User: The target is 8-oxo-dGTP diphosphatase from Bacillota, and my starting design is a 72-residue minibinder.

Target: MVRLRQMAAAFLANGEDLLLMKRAETRELAPGLWAPVGGHLEPAELNDPAAACLREIWEETGIRPERLADFKLRYIISRLRGAEIRLQYIYFGRTLDRFFHPTGEGELHWIPAAQALSLEMAPTSRLLLEHYRRTGKENGAIYIGTMAAAPDGRHPLVSWAELSDWE

Starting design: HDSFKLVIDIKELLEKLASGDSNDEQAAEILLQLLQIIQKLMKNGGSNEEVRHAFKVIARFMRKISARFAQR

Predicted structure:
């Protein structure tokens, strides 16, 4: 029996900083690791990952959609974990200010973007940010990718494809 | 070649999904098979035109699957 697990998350920028959460050690997914703000899609949101992402941003930070600029889907990444397919819709955007109201989901920090890859992140987030810095930042396209083990079995591999006709 | 055969398998699975006869569980199983085939393509040669095409088709399908769930 196959399960489909859908999540949405956002890398929010203000100036040269990214808003990242150090997830609480009690969280089911990626405990203690740094992550963008986000969470699972609710049943009513399965056709609208943007709405899910905006809800998670508001719940975790208090930032409302009208305080965001250039909020866009940039990445869709999939991972196969046993009988579970994980899909993540990853948005990027900018905030108009730096204030936020933290929740109990973890600790929020403005991290210089140049320093983000030195943090302990899940492989999907790390590989995505690496691609963003090399290609995606200068390109307005949406990318889809799948994470798999490399042939040597020792490191993750992701393959990205540009989507030019997503609408 | 192995890559060519895998692309044919992807096309057949996508045609099953496009028919609209699958229930949600069957559609999820087909999606799982598609992801497994794409992972094989990635291991055999990385990104190529077949992989990019498969991702485009899968992305469109994921939108349709999400729409089916949202109407429940």

How does it sit on the target?

Model: The helical binder has no reliably placed pose at the outset. All structures here are computer models, and all binding effects are predicted from them, not measured.

User: What does Lys43Ile do in the binder's second helix?

Model: Predicted affinity rises, and this mutant becomes the current lead. The binder now takes a definite pose, with Ile43 against the target's Pro151. A compact hydrophobic side chain probably suits the nonpolar proline ring better than a flexible, charged lysine.

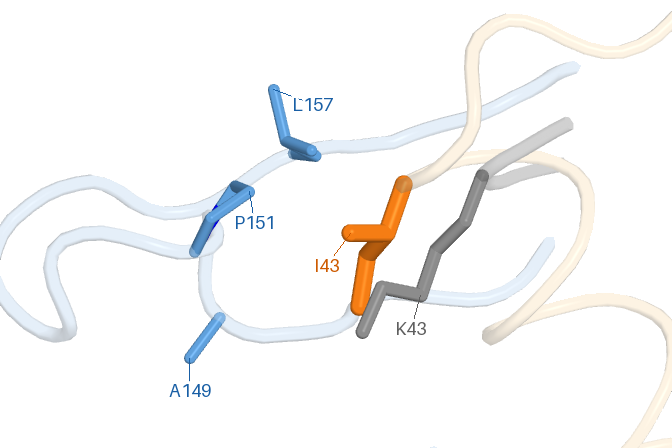
Lys43Ile near target Ala149, Pro151 and Leu157, with the old side chain gray, the new one orange and target residues blue. In every panel, a dashed line is a polar contact in that particular model; the text counts only contacts that most of the models share.

User: And Ala70Leu, in the third helix?

Model: It is predicted to be harmless but brings no gain, so alanine stays. Ala70 rests against the target's Leu46 and Asn47, whereas the larger leucine meets only Leu46.

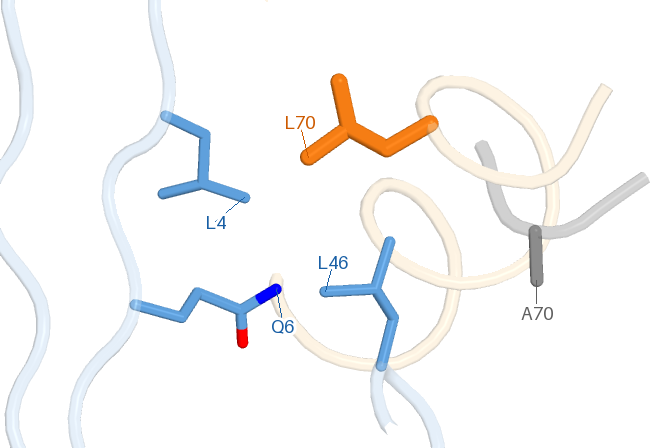
Ala70Leu with target Leu4, Gln6 and Leu46, the old binder overlaid on the new pose.

User: What about Glu25Val in helix 2?

Model: The modelled interaction gets weaker, and Glu25 is kept. The glutamate only grazes the target's Met1, yet with valine the binder's placement becomes uncertain. So faint a contact hardly explains this; valine's poor fit to helical backbones may contribute.

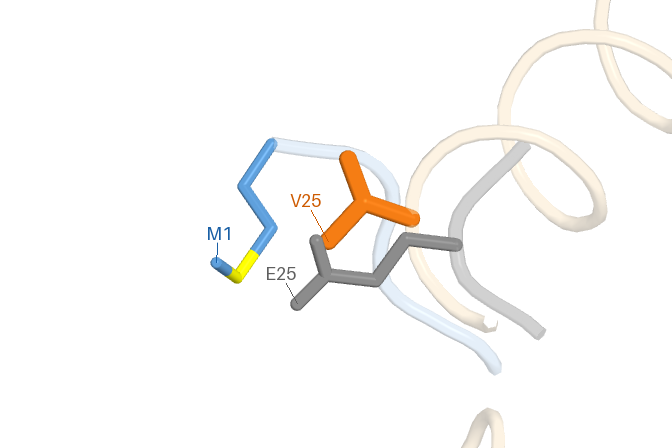
Glu25Val beside target Met1.

User: How does Ala28Leu fare, a turn further along?

Model: Predicted affinity rises sharply, and Leu28 joins Ile43 in the current lead. Alanine reaches only the target's Val2, while leucine spans Val2 and Leu4. The longer side chain likely buries hydrophobic surface that a methyl group leaves exposed.

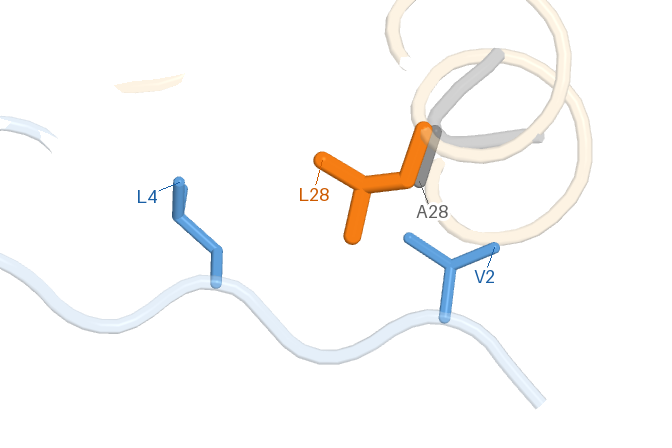
Ala28Leu with target Val2 and Leu4.

User: What happens with Arg52Lys in helix 3?

Model: Predicted affinity holds level, so Arg52 remains. Both side chains lie against the target's Ala161, and either one's hydrocarbon stem can presumably supply that contact.

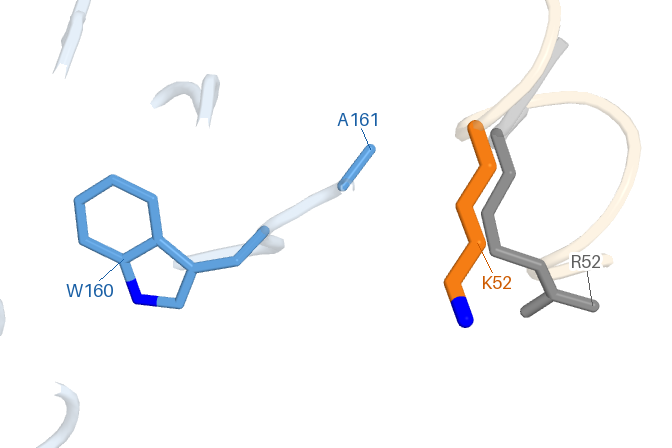
Arg52Lys near target Trp160 and Ala161.

User: And Leu35Phe in helix 2?

Model: This substitution is predicted to be harmful and is dropped. Leu35 nestles against the target's Leu80 and Ile85, and phenylalanine adds Ser78. Elsewhere, however, binder Met42 loses target Leu157, and binder Phe55 loses target Ser159. The ring may gain its local contact by disturbing the packing nearby.

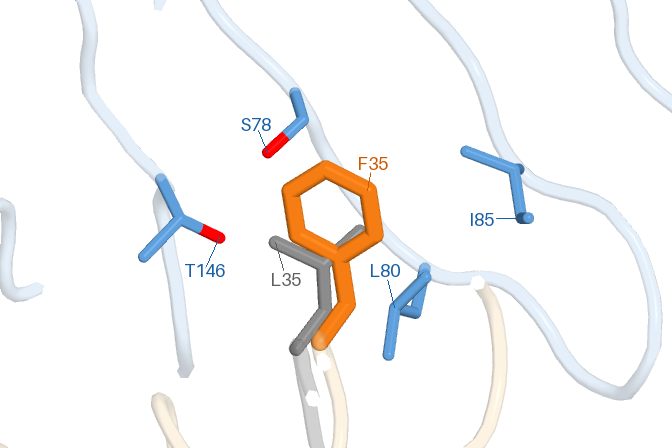
Leu35Phe among target Ser78, Leu80, Ile85 and Thr146.

User: What does Arg63Met do in helix 3?

Model: Predicted affinity falls, so arginine stays. Arg63 lies against the target's Trp166 and hydrogen-bonds to its backbone. Methionine cannot donate that bond and finds no lasting partner, which probably outweighs a contact gained between binder Ala70 and target Leu46.

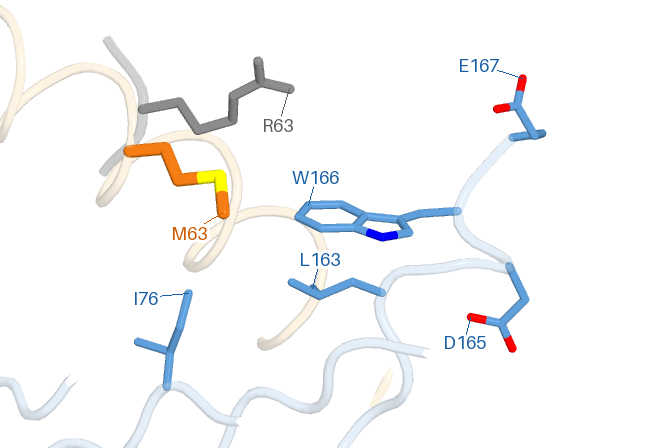
Arg63Met with target Ile76, Leu163, Asp165, Trp166 and Glu167.

User: Back at binder position 43, what about Ile43Val?

Model: The modelled interaction is about as strong as before, and Ile43 is retained. Valine also meets the target's Pro151, suggesting that either branched hydrophobic residue is large enough here.

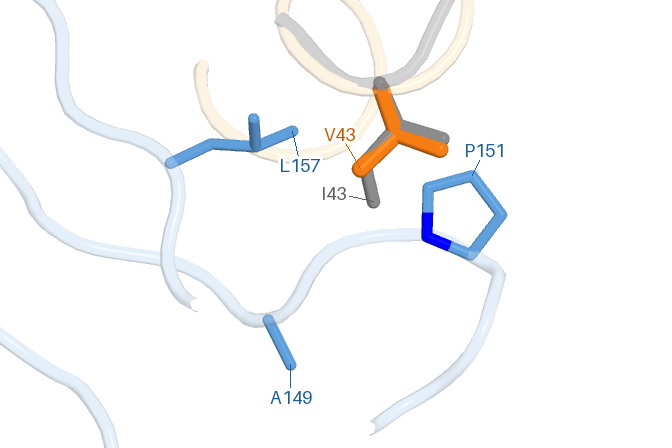
Ile43Val near target Ala149, Pro151 and Leu157.

User: How about Gln39Arg in helix 2?

Model: Predicted affinity falls steeply, and the mutant is discarded. Gln39 fits against the target's Leu80 and Ala148 while hydrogen-bonding to Thr146 and the backbone of Met147. With arginine, no dependable pose emerges. Glutamine's neutral amide can both donate and accept hydrogen bonds, an arrangement that a longer, charged donor probably cannot reproduce.

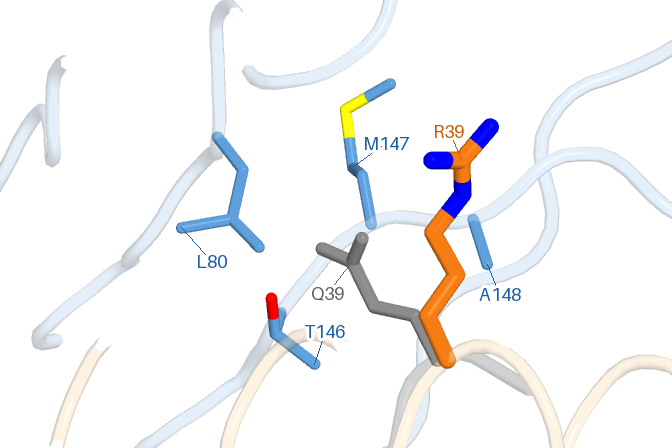
Gln39Arg with target Leu80, Thr146, Met147 and Ala148.

User: And Phe55Leu in helix 3?

Model: It is predicted to be helpful and enters the current lead. Phenylalanine covers the target's Ile144, Gly145, Thr146, Ser159 and Ala161, and leucine keeps all but Ile144. Meanwhile, binder Leu32 picks up target Ala83, and binder Lys56 picks up Ala161. The smaller side chain may let both helices settle more comfortably onto the target's strands.

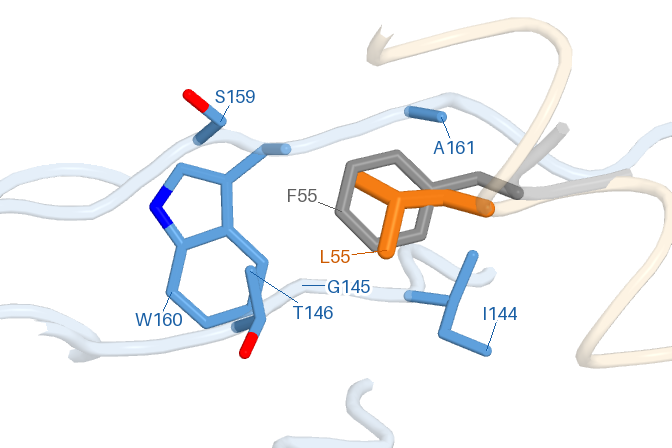
Phe55Leu with target Ile144, Gly145, Thr146, Ser159, Trp160 and Ala161.

User: What comes of Leu28Phe in helix 2?

Model: The modelled interaction weakens, so Leu28 stays. Both residues touch the target's Val2 and Leu4, so the contacts alone don't explain it. Taken with alanine, the result suggests a preferred size and shape, which leucine matches better than a methyl group or a flat ring.

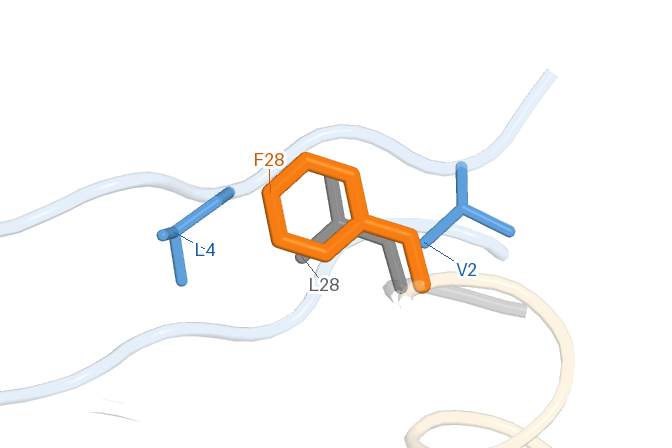
Leu28Phe with target Val2 and Leu4.

User: What does Leu35Phe do now that the binder carries Leu55?

Model: This time predicted affinity is essentially unchanged, and Leu35 remains. Phenylalanine keeps the target's Leu80 and Ile85 and adds Ser78 and Thr146, without the earlier losses elsewhere. Shrinking binder residue 55 may have made room for the ring: a substitution's effect can depend on the rest of the design.

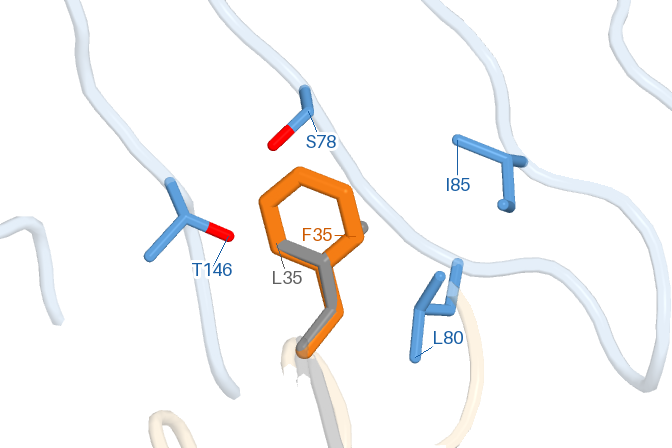
Leu35Phe beside target Ser78, Leu80, Ile85 and Thr146.

User: And Gln39Phe in helix 2?

Model: It is predicted to be very harmful, so Gln39 is kept. The binder again lacks a settled pose. Phenylalanine cannot make glutamine's hydrogen bonds to the target's Thr146 and Met147, and since arginine also fares badly, the site seems to need a polar group of particular size and geometry.

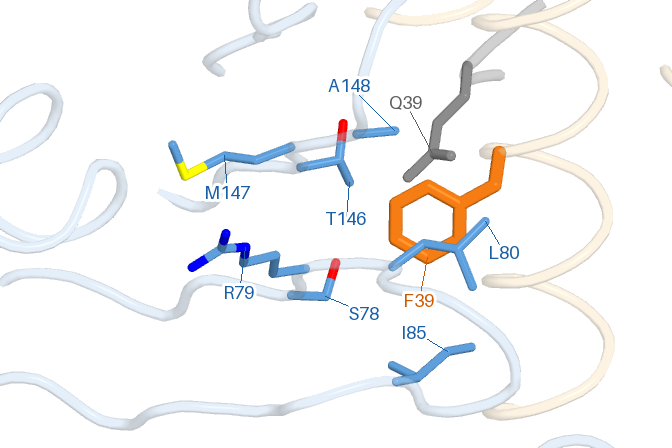
Gln39Phe among target Ser78, Arg79, Leu80, Ile85, Thr146, Met147 and Ala148.

User: What about Leu32His in the same helix?

Model: Predicted affinity barely moves, and the current lead keeps leucine. Histidine preserves the contacts with the target's Val2, Leu80, Ala83 and Ile85 and adds a hydrogen bond to the Gly82 backbone, while binder Glu25 settles against target Met1. But binder Gln39 loses its contact with Leu80 and its bond to Thr146, so gains and losses may cancel.

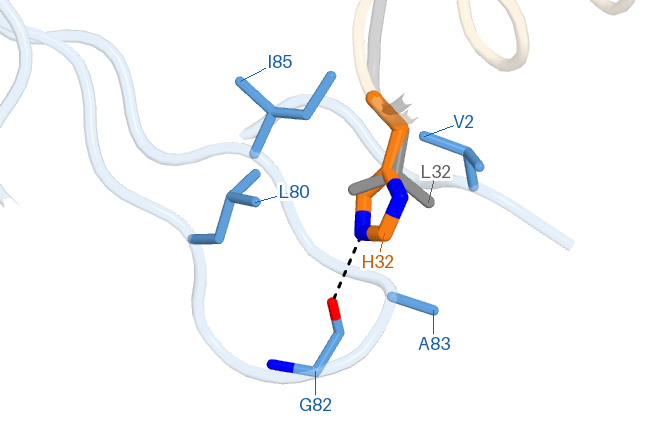
Leu32His with target Val2, Leu80, Gly82, Ala83 and Ile85.

User: How does Ser66Gly fare in helix 3?

Model: The substitution is predicted to be harmless, though it is not carried forward. Serine hydrogen-bonds to the backbone of the target's Leu46 and leans on Asn47, whereas glycine merely brushes both. That bond apparently adds little.

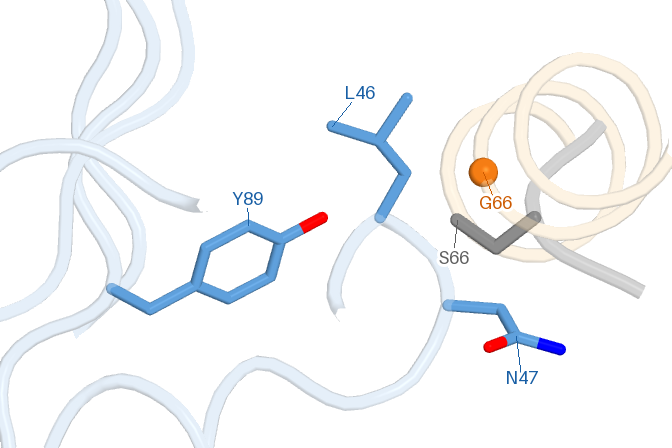
Ser66Gly near target Leu46, Asn47 and Tyr89.

User: And Val51Thr, also in helix 3?

Model: The modelled interaction gets stronger, making this mutant the current lead. Either residue only skims the target's Ser159, so the local contact doesn't explain the gain. Elsewhere, binder Leu55 reaches target Ile144 and binder Met62 reaches target Leu4 and Ile85, while binder Lys56 leaves Ala161. A small shift in seating may be responsible.

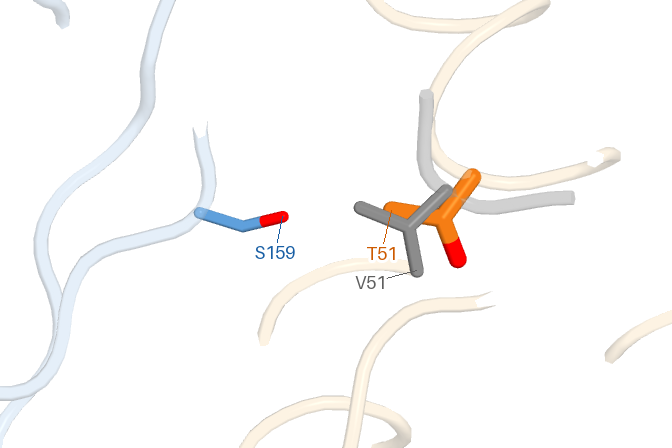
Val51Thr beside target Ser159.

User: What does Arg60Lys do in that helix?

Model: Predicted affinity stays about the same, and Arg60 remains. Arginine hydrogen-bonds to the backbone of the target's Ser164, while lysine makes no persistent contact. This bond looks dispensable, perhaps because water readily replaces it.

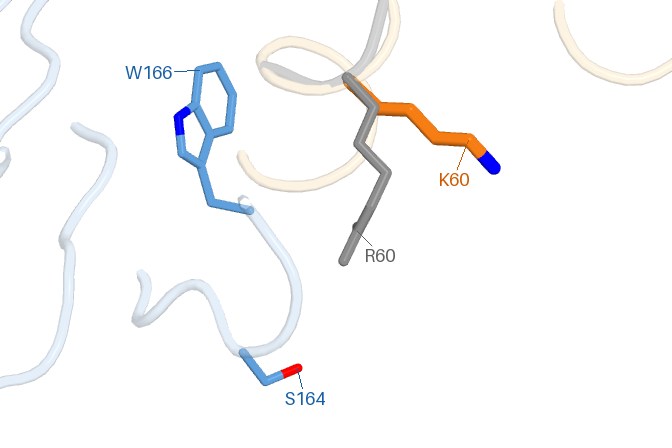
Arg60Lys near target Ser164 and Trp166.

User: Which design comes out best overall?

Model: The one carrying Ala28Leu + Lys43Ile + Val51Thr + Phe55Leu. Its predicted affinity is far above that of the starting design, and its interface is confidently modelled.

Final design: HDSFKLVIDIKELLEKLASGDSNDEQALEILLQLLQIIQKLMINGGSNEETRHALKVIARFMRKISARFAQR

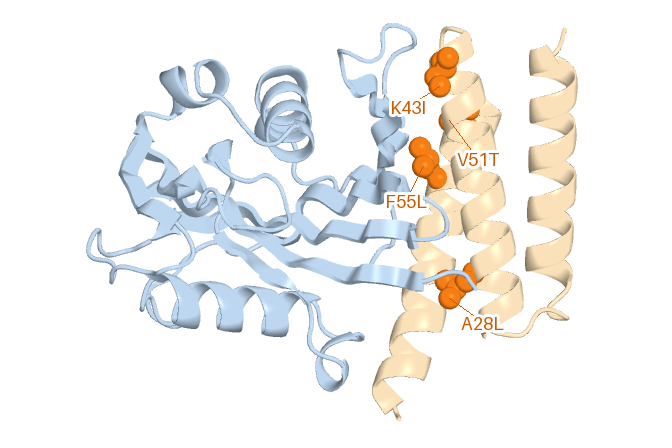
The whole final complex, with the target pale blue, the binder pale orange and side chains that differ from the start as orange spheres.

User: So what does this target want from a binder?

Model: The predictions favor a closely fitted hydrophobic face on helices 2 and 3, with well-placed polar anchors. In helix 2, Leu28, Leu32 and Leu35 together cover the target's Val2, Leu80, Ala83 and Ile85. Binder Met42 lies on target Thr146 and Leu157 to Ser159, and isoleucine or valine at binder position 43 meets Pro151.

In helix 3, leucine is favored over phenylalanine at position 55, against the target's Ile144, Thr146, Ser159 and Ala161. Binder Ala59 and Met62 extend the nonpolar face, though no mutant tests them. Threonine is favored over valine at 51, possibly for indirect reasons.

The apparent anchors are binder Gln39, bonded to target Thr146 and the Met147 backbone, and binder Arg63, bonded to the backbone of target Trp166. Binder positions 32, 52, 60, 66 and 70 each tolerate the substitution tried.

The predictions argue against arginine or phenylalanine at binder position 39, methionine at 63, lysine at 43 and valine at 25. They also give no reward for aromatic bulk: at 28, 35 and 55, medium-sized leucine matches or beats phenylalanine.